Fitting a nanobody to a bacterial CULT domain

How does a binder grip a surface built largely from loops, where cysteines, a histidine and an asparagine lie among isoleucines and charged side chains? It has to cover the greasy patches while finding partners for the polar groups it takes out of water. That was the problem posed by this site on a bacterial CULT domain-containing protein.

The target: MLFVQPGLLPEETQKTEDKQQEKPSPTRYVCANCHTPVSDASCLLVIQGDSPNHYFANPDGLLFEILTFSWCQNLRDGSPSVWKDTWFAGYAWTVQYCSGCQIHMGWRYDGSTEPTRFYGIVRERLIEIEEKPD

The starting nanobody: QVQLQESGGGLVQPGGSLRLSCAASGRTIRDDSVSWFRQAPGKEREFVAVALPGSDIAFYADSVQGRFTVSRDDAKNTVYLQMNSLKPEDTAVYYCAIIVRESDGKAYLYWGQGTQVTVSA

Co-folded model of the target and the binder:
């Protein structure tokens, strides 16, 4: 089940790439299904790793690539807050759906240390959008 | 380059109906998800509906579920938004949008120019 967060596997940060800083046009992130805006590159968050990218597997061995953000919009809760099998130590997870089209997007994480809230969004559920010059 | 043109907007009484069209040129949109958004004055653009390619599957914002229907006519390279039981809160400029991955490998979101829908008592 995609909504149950599996037990942690060691994160492999094989895709640690150049940290993109100070770009003039931050990449926007939209729902891959309905194009509803979700976040942007200025909200990418490094937490419990070397980059906003994380790779986790669920108990069925399905691999998720997720991006972590300090802030997201147009998501809605799809579960209670749950501590069991969290991928991020110290944080409970709540399933998040796209508020536009209702597909599963990832999880909101809540904890008692800073940051007290962040989001982990399945990379495949996002499209990076470049701004076209006017 | 793709261009989208919305049409079919207008002034309508509450409870009335309109059908919007989103006609595409410069690209065959048969394989694209085509979404509808709307923007009321002073508000941010919000999702309304999306028509997925190659299927009967569509998704709707909660506020329009059961009243609005999307459809595709791939032969005319056009997507429609049928709006029934219109309410004053549906008043907005309606836009269609698609995402195109260009030859530079980057994805771009293209919008139409919009068509005004006004629902007034």
């Amino acid at each position: 089940m995609l909504f149950v967060q599996p037990g942690l596997l060691p994160e492999e940060t094989q895709k640690t790439e150049d940290k993109q800083q100070e770009k003039p046009s931050p990449t926007r992130y939209v729902c891959a299904n309905c194009h509803t805006p979700v976040s942007d590159a200025s909200c990418l968050l490094v937490i419990q790793g070397d980059s906003p990218n994380h790779y986790f597997a669920n108990p069925d061995g399905l691999l998720f690539e997720i991006l972590t953000f300090s802030w997201c919009q147009n998501l809605r809760d799809g579960s209670p807050s749950v501590w069991k099998d969290t991928w991020f130590a110290g944080y409970a997870w709540t399933v998040q759906y796209c508020s536009g089209c209702q597909i599963h997007m990832g999880w909101r994480y809540d904890g008692s240390t800073e940051p007290t809230r962040f989001y982990g969004i399945v990379r495949e559920r996002l499209i990076e959008i470049e701004e076209k010059p006017d | 380059q793709v261009q989208l043109q919305e049409s079919g907007g207008g002034l309508v009484q509450p409870g009335g109906s309109l059908r919007l069209s989103c006609a595409a040129s410069g690209r065959t949109i048969r394989d694209d998800s085509v979404s509808w958004f709307r923007q009321a004055p002073g508000k941010e653009r919000e999702f309304v509906a999306v028509a997925l390619p190659g299927s009967d599957i569509a998704f709707y914002a909660d506020s329009v579920q059961g009243r609005f229907t999307v459809s595709r006519d791939d032969a005319k390279n056009t997507v429609y938004l049928q709006m029934n039981s219109l309410k004053p809160e549906d008043t907005a400029v309606y836009y269609c949008a698609i995402i195109v991955r260009e030859s530079d490998g980057k994805a771009y979101l293209y919008w139409g120019q919009g068509t005004q829908v006004t629902v007034s008592a």

Residues are numbered sequentially along each chain, without an antibody numbering scheme. All structures here were computed, so every effect on binding is a prediction, not a measurement. Each mutant was made from, and compared with, the best design so far, called the working design.

1. Y108H, in CDR3, was predicted to diminish binding sharply. The tyrosine had rested against the target's E130 and K132, and with histidine the nanobody could not be placed reliably. The smaller, more polar ring probably made a poorer cover for those long side chains.

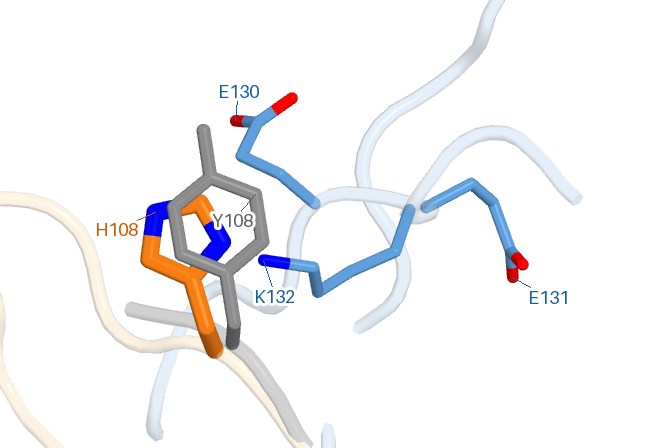
Y108H overlaid on the earlier pose near target E130, E131 and K132, with the old side chain gray, the new one orange and target residues blue. Only one of the repeated predictions is pictured each time, with dashes for its possible hydrogen bonds; only those that persist from model to model count as bonds in the text.

2. In CDR2, L52E was predicted to diminish binding. Glutamate only grazed the target's N33, as leucine had, and the binder's S35 lost its close fit against target H35. The edit apparently brought a charge to the interface without finding it a partner.

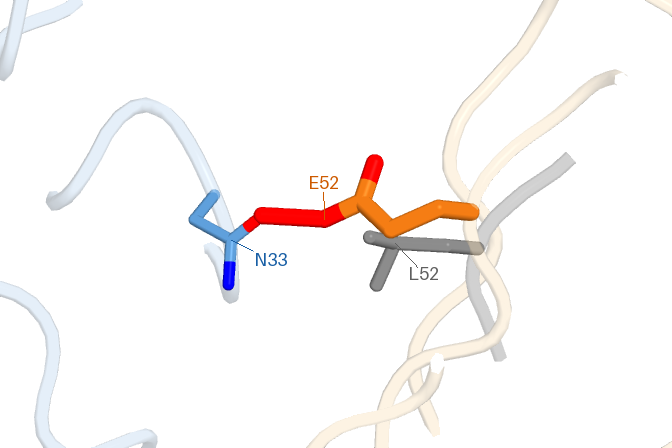
L52E beside the target's N33.

3. S35R brought a steep fall in predicted binding. This CDR1 serine had nestled against the target's H35 and hydrogen-bonded to it. The mutant had no dependable binding geometry, plausibly because arginine needed far more room than the spot offered.

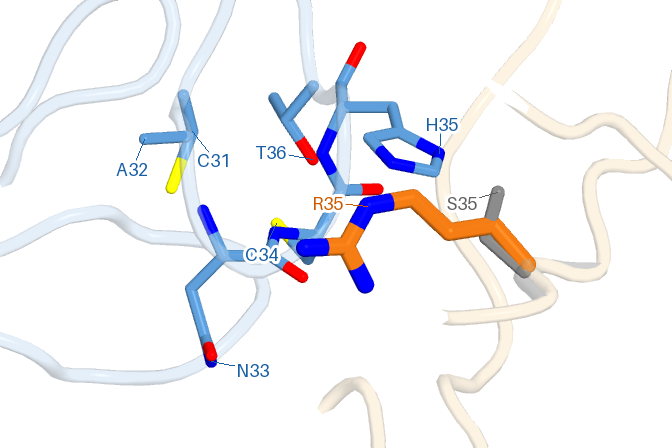
S35R overlaid on the earlier pose, with target residues C31 through T36.

4. With I98N, in CDR3, predicted binding was greatly diminished. The isoleucine had hardly reached the target's H35, so direct contact did not explain why the modeled complex became uncertain. It may have supported the nanobody's own structure in a way polar asparagine could not.

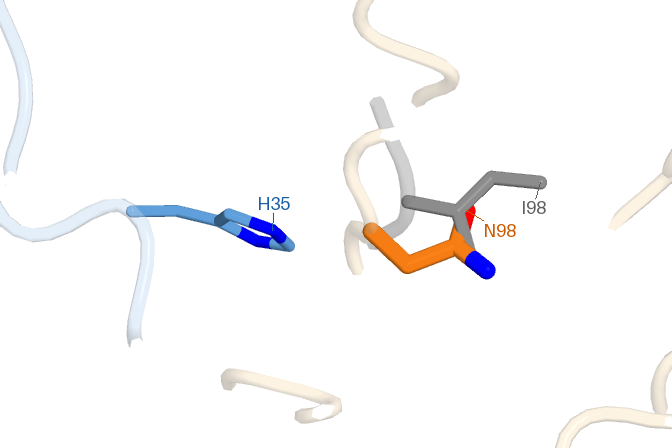
I98N near the target's H35.

5. F59M was predicted to diminish binding severely. The CDR2 phenylalanine had lain across the target's N33, C101 and I103, and no convincing arrangement emerged with methionine. Both are hydrophobic, which suggested that the flat, rigid ring mattered too.

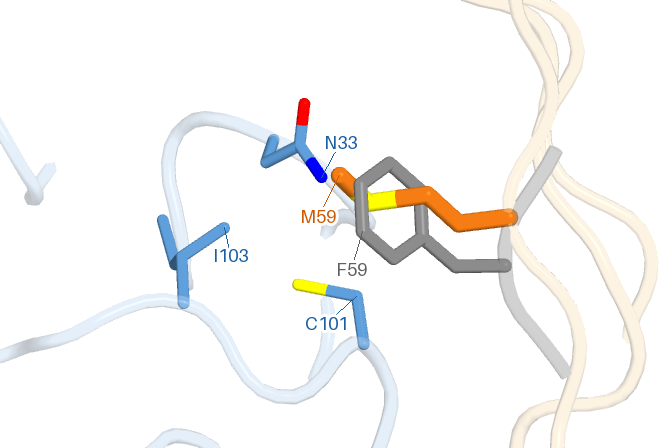
F59M with the target's N33, C101 and I103.

6. E102D, in CDR3, was predicted to boost binding, and the mutant became the working design. Glutamate had just brushed the target's K132, while the shorter aspartate kept no consistent contact with the target. The contacts therefore left the gain unexplained.

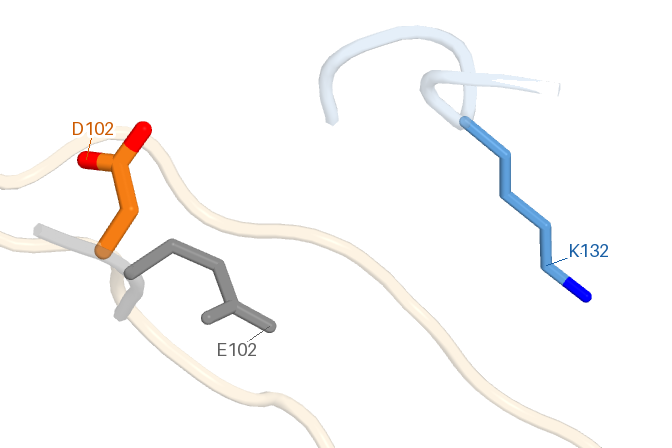
E102D near the target's K132.

7. Predicted binding was diminished by L109S, also in CDR3. Serine still touched the target's I129 and formed a backbone hydrogen bond to its K132. The binder's S35 gained a hydrogen bond to the backbone of target C34 but lost its snug contact with target H35. The new bonds apparently could not make up for losing leucine's hydrophobic bulk.

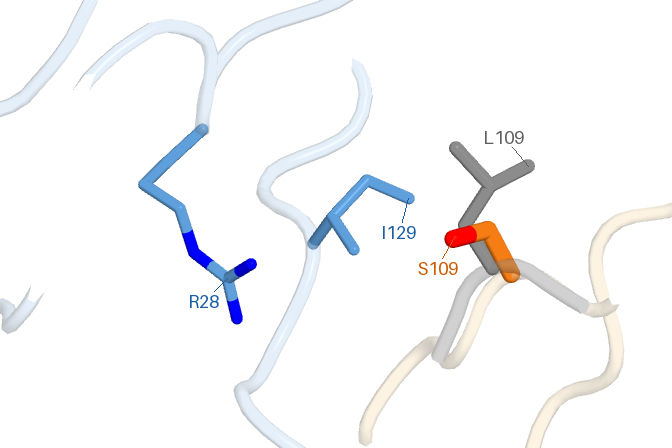
L109S with the target's R28 and I129.

8. V50F was predicted to diminish binding heavily. This CDR2 valine had sat against the target's C34, and phenylalanine left the docking unresolved. A large ring probably crowded a space that suited a compact side chain.

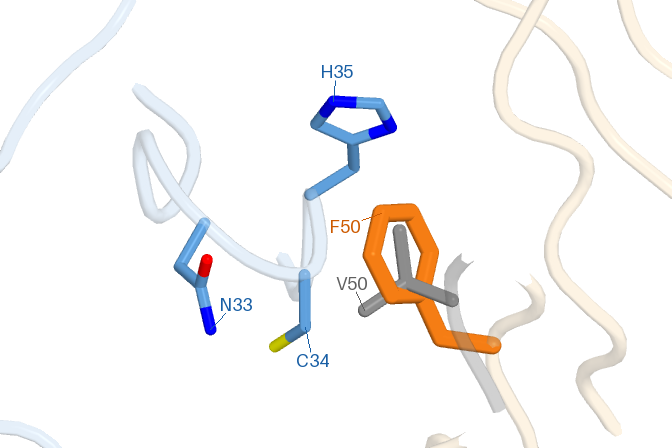
V50F with the target's N33, C34 and H35.

9. For S33D, in CDR1, the prediction was much diminished binding. Serine had made only glancing contact with the target's H35, and the aspartate mutant found no trustworthy placement. A negative charge may have been costly to shield from water here.

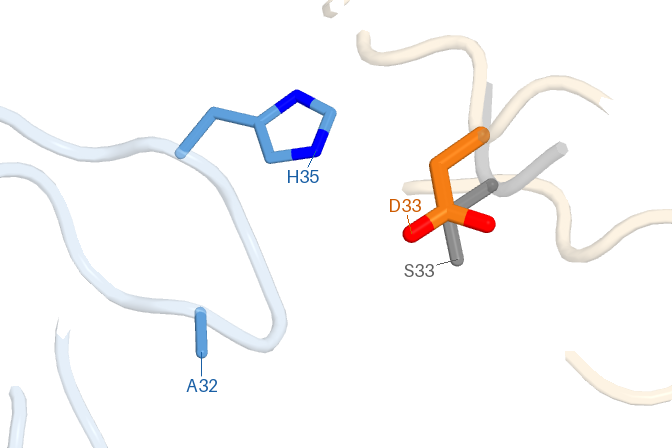
S33D near the target's A32 and H35.

10. L52Y was predicted to diminish binding drastically. Leucine had only skimmed the target's N33, yet with tyrosine the partners' arrangement became doubtful. A broad, stiff ring may have been hard to accommodate.

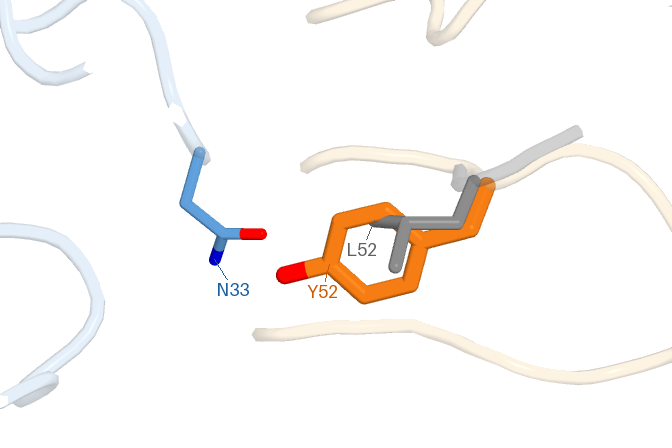
L52Y overlaid on the earlier pose beside the target's N33.

11. L52R was predicted to boost binding and joined E102D in the working design. Arginine turned leucine's faint contact with the target's N33 into a hydrogen bond. Set against glutamate and tyrosine, it suggested that the position rewarded a long, flexible hydrogen-bond donor, perhaps helped by positive charge.

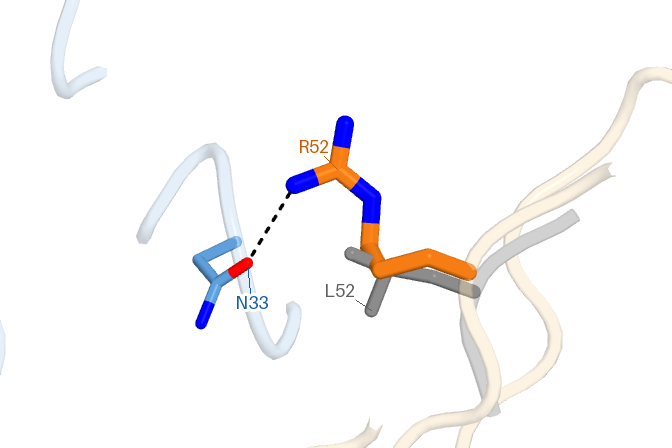
L52R beside the target's N33.

12. S33N gave a boost in predicted binding and was carried forward too. Where serine had scarcely met the target's H35, asparagine hydrogen-bonded to the backbone of target N33. The binder's F37, V50 and F59 gained contact with target C34, N33 and C101, respectively, though its L109 lost a backbone hydrogen bond to target K132. Asparagine is shaped like aspartate but is neutral and can donate hydrogen bonds, which likely explained their different fates.

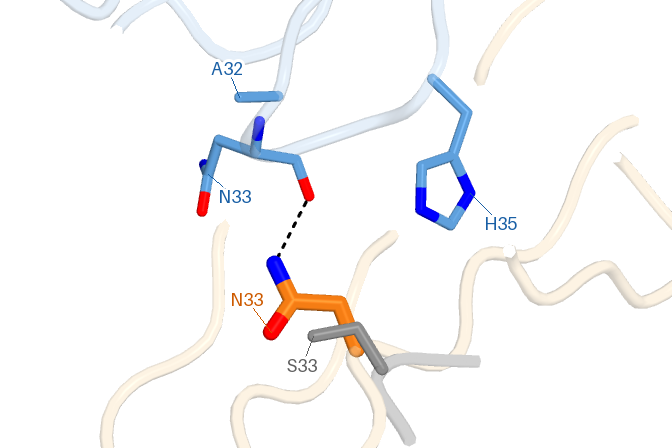
S33N with the target's A32, N33 and H35.

13. S35H was predicted to diminish binding steeply. Serine had been hydrogen-bonded to the target's H35, and the histidine mutant could not be positioned with any certainty. As with arginine, size was a likely obstacle.

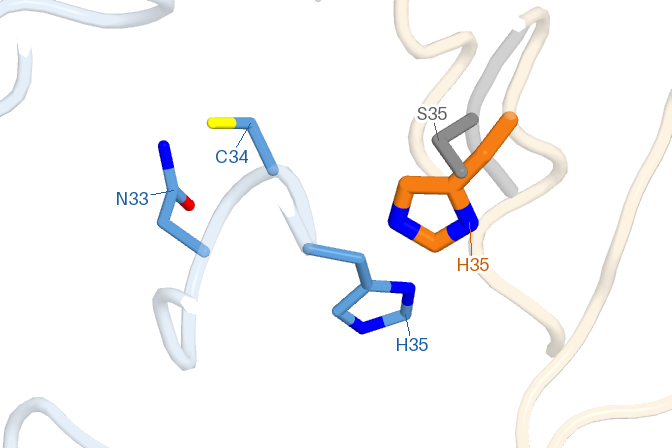
S35H with the target's N33, C34 and H35.

14. Under S35D, predicted binding dropped sharply, although aspartate kept both the hydrogen bond and the close contact with target H35. In the binder's framework, F37 left target C34 and H35 for P37, and F47 traded target C101 for T36. Arginine, histidine and aspartate are all larger than serine and can all carry charge, so the position seemed to need something small and neutral.

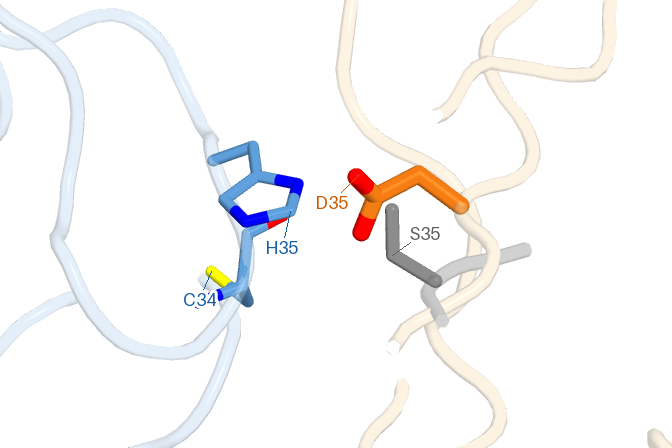
S35D with the target's C34 and H35.

15. I99V, in CDR3, left predicted binding essentially unchanged, and the working design kept isoleucine. Valine touched the same target residues, H35, I127 and I129, so the missing carbon seemed to matter little.

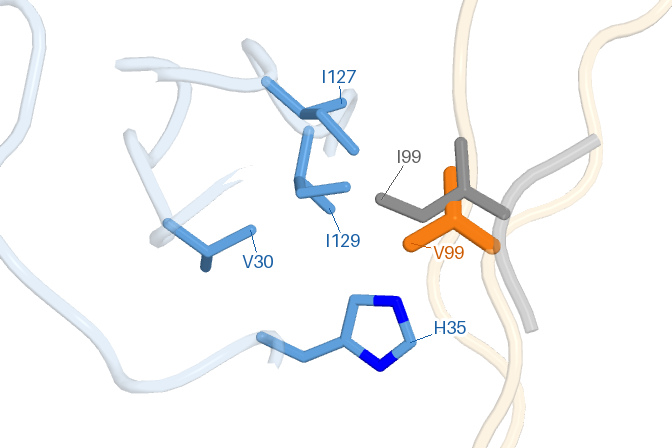
I99V with the target's V30, H35, I127 and I129.

The best design overall carried S33N + L52R + E102D. It was predicted to bind far better than the starting nanobody, with a confidently modeled interface.

Its sequence: QVQLQESGGGLVQPGGSLRLSCAASGRTIRDDNVSWFRQAPGKEREFVAVARPGSDIAFYADSVQGRFTVSRDDAKNTVYLQMNSLKPEDTAVYYCAIIVRDSDGKAYLYWGQGTQVTVSA

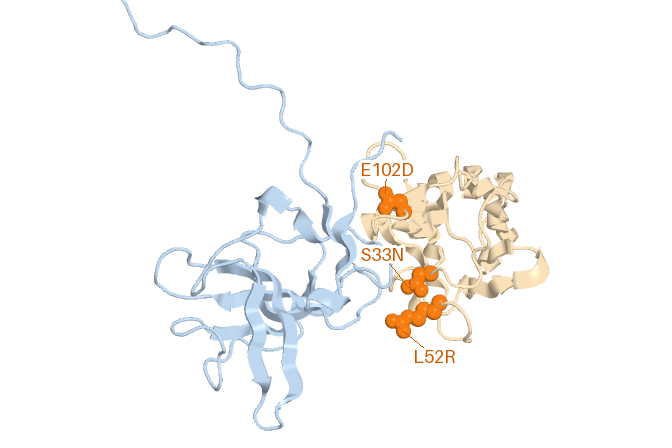
The final complex, with the target pale blue, the binder pale orange and the side chains that differ from the start as orange spheres.

So what did this target want? Around its loop from N33 to T36, the predictions favored precise polar contacts from the binder: serine at 35 for target H35, and asparagine at 33 and arginine at 52 for the backbone and surroundings of target N33. Beside these they favored a compact valine at binder position 50 and phenylalanine at 59. The binder's framework F37 and F47 covered target C34 and nearby residues, and its D62 formed a salt bridge with target R76, though none of these was varied.

In CDR3, the predictions favored isoleucine or valine at 99 and leucine at 109 against target I129, and tyrosine at 108 over target E130 and K132. Isoleucine at 98 and aspartate at 102 were also preferred, despite little or no target contact. The things to avoid in the binder were negative charge at 33, 35 and 52, bulk at 35 and 50, tyrosine at 52, loss of the ring at 59, and more polar replacements at 98, 108 and 109.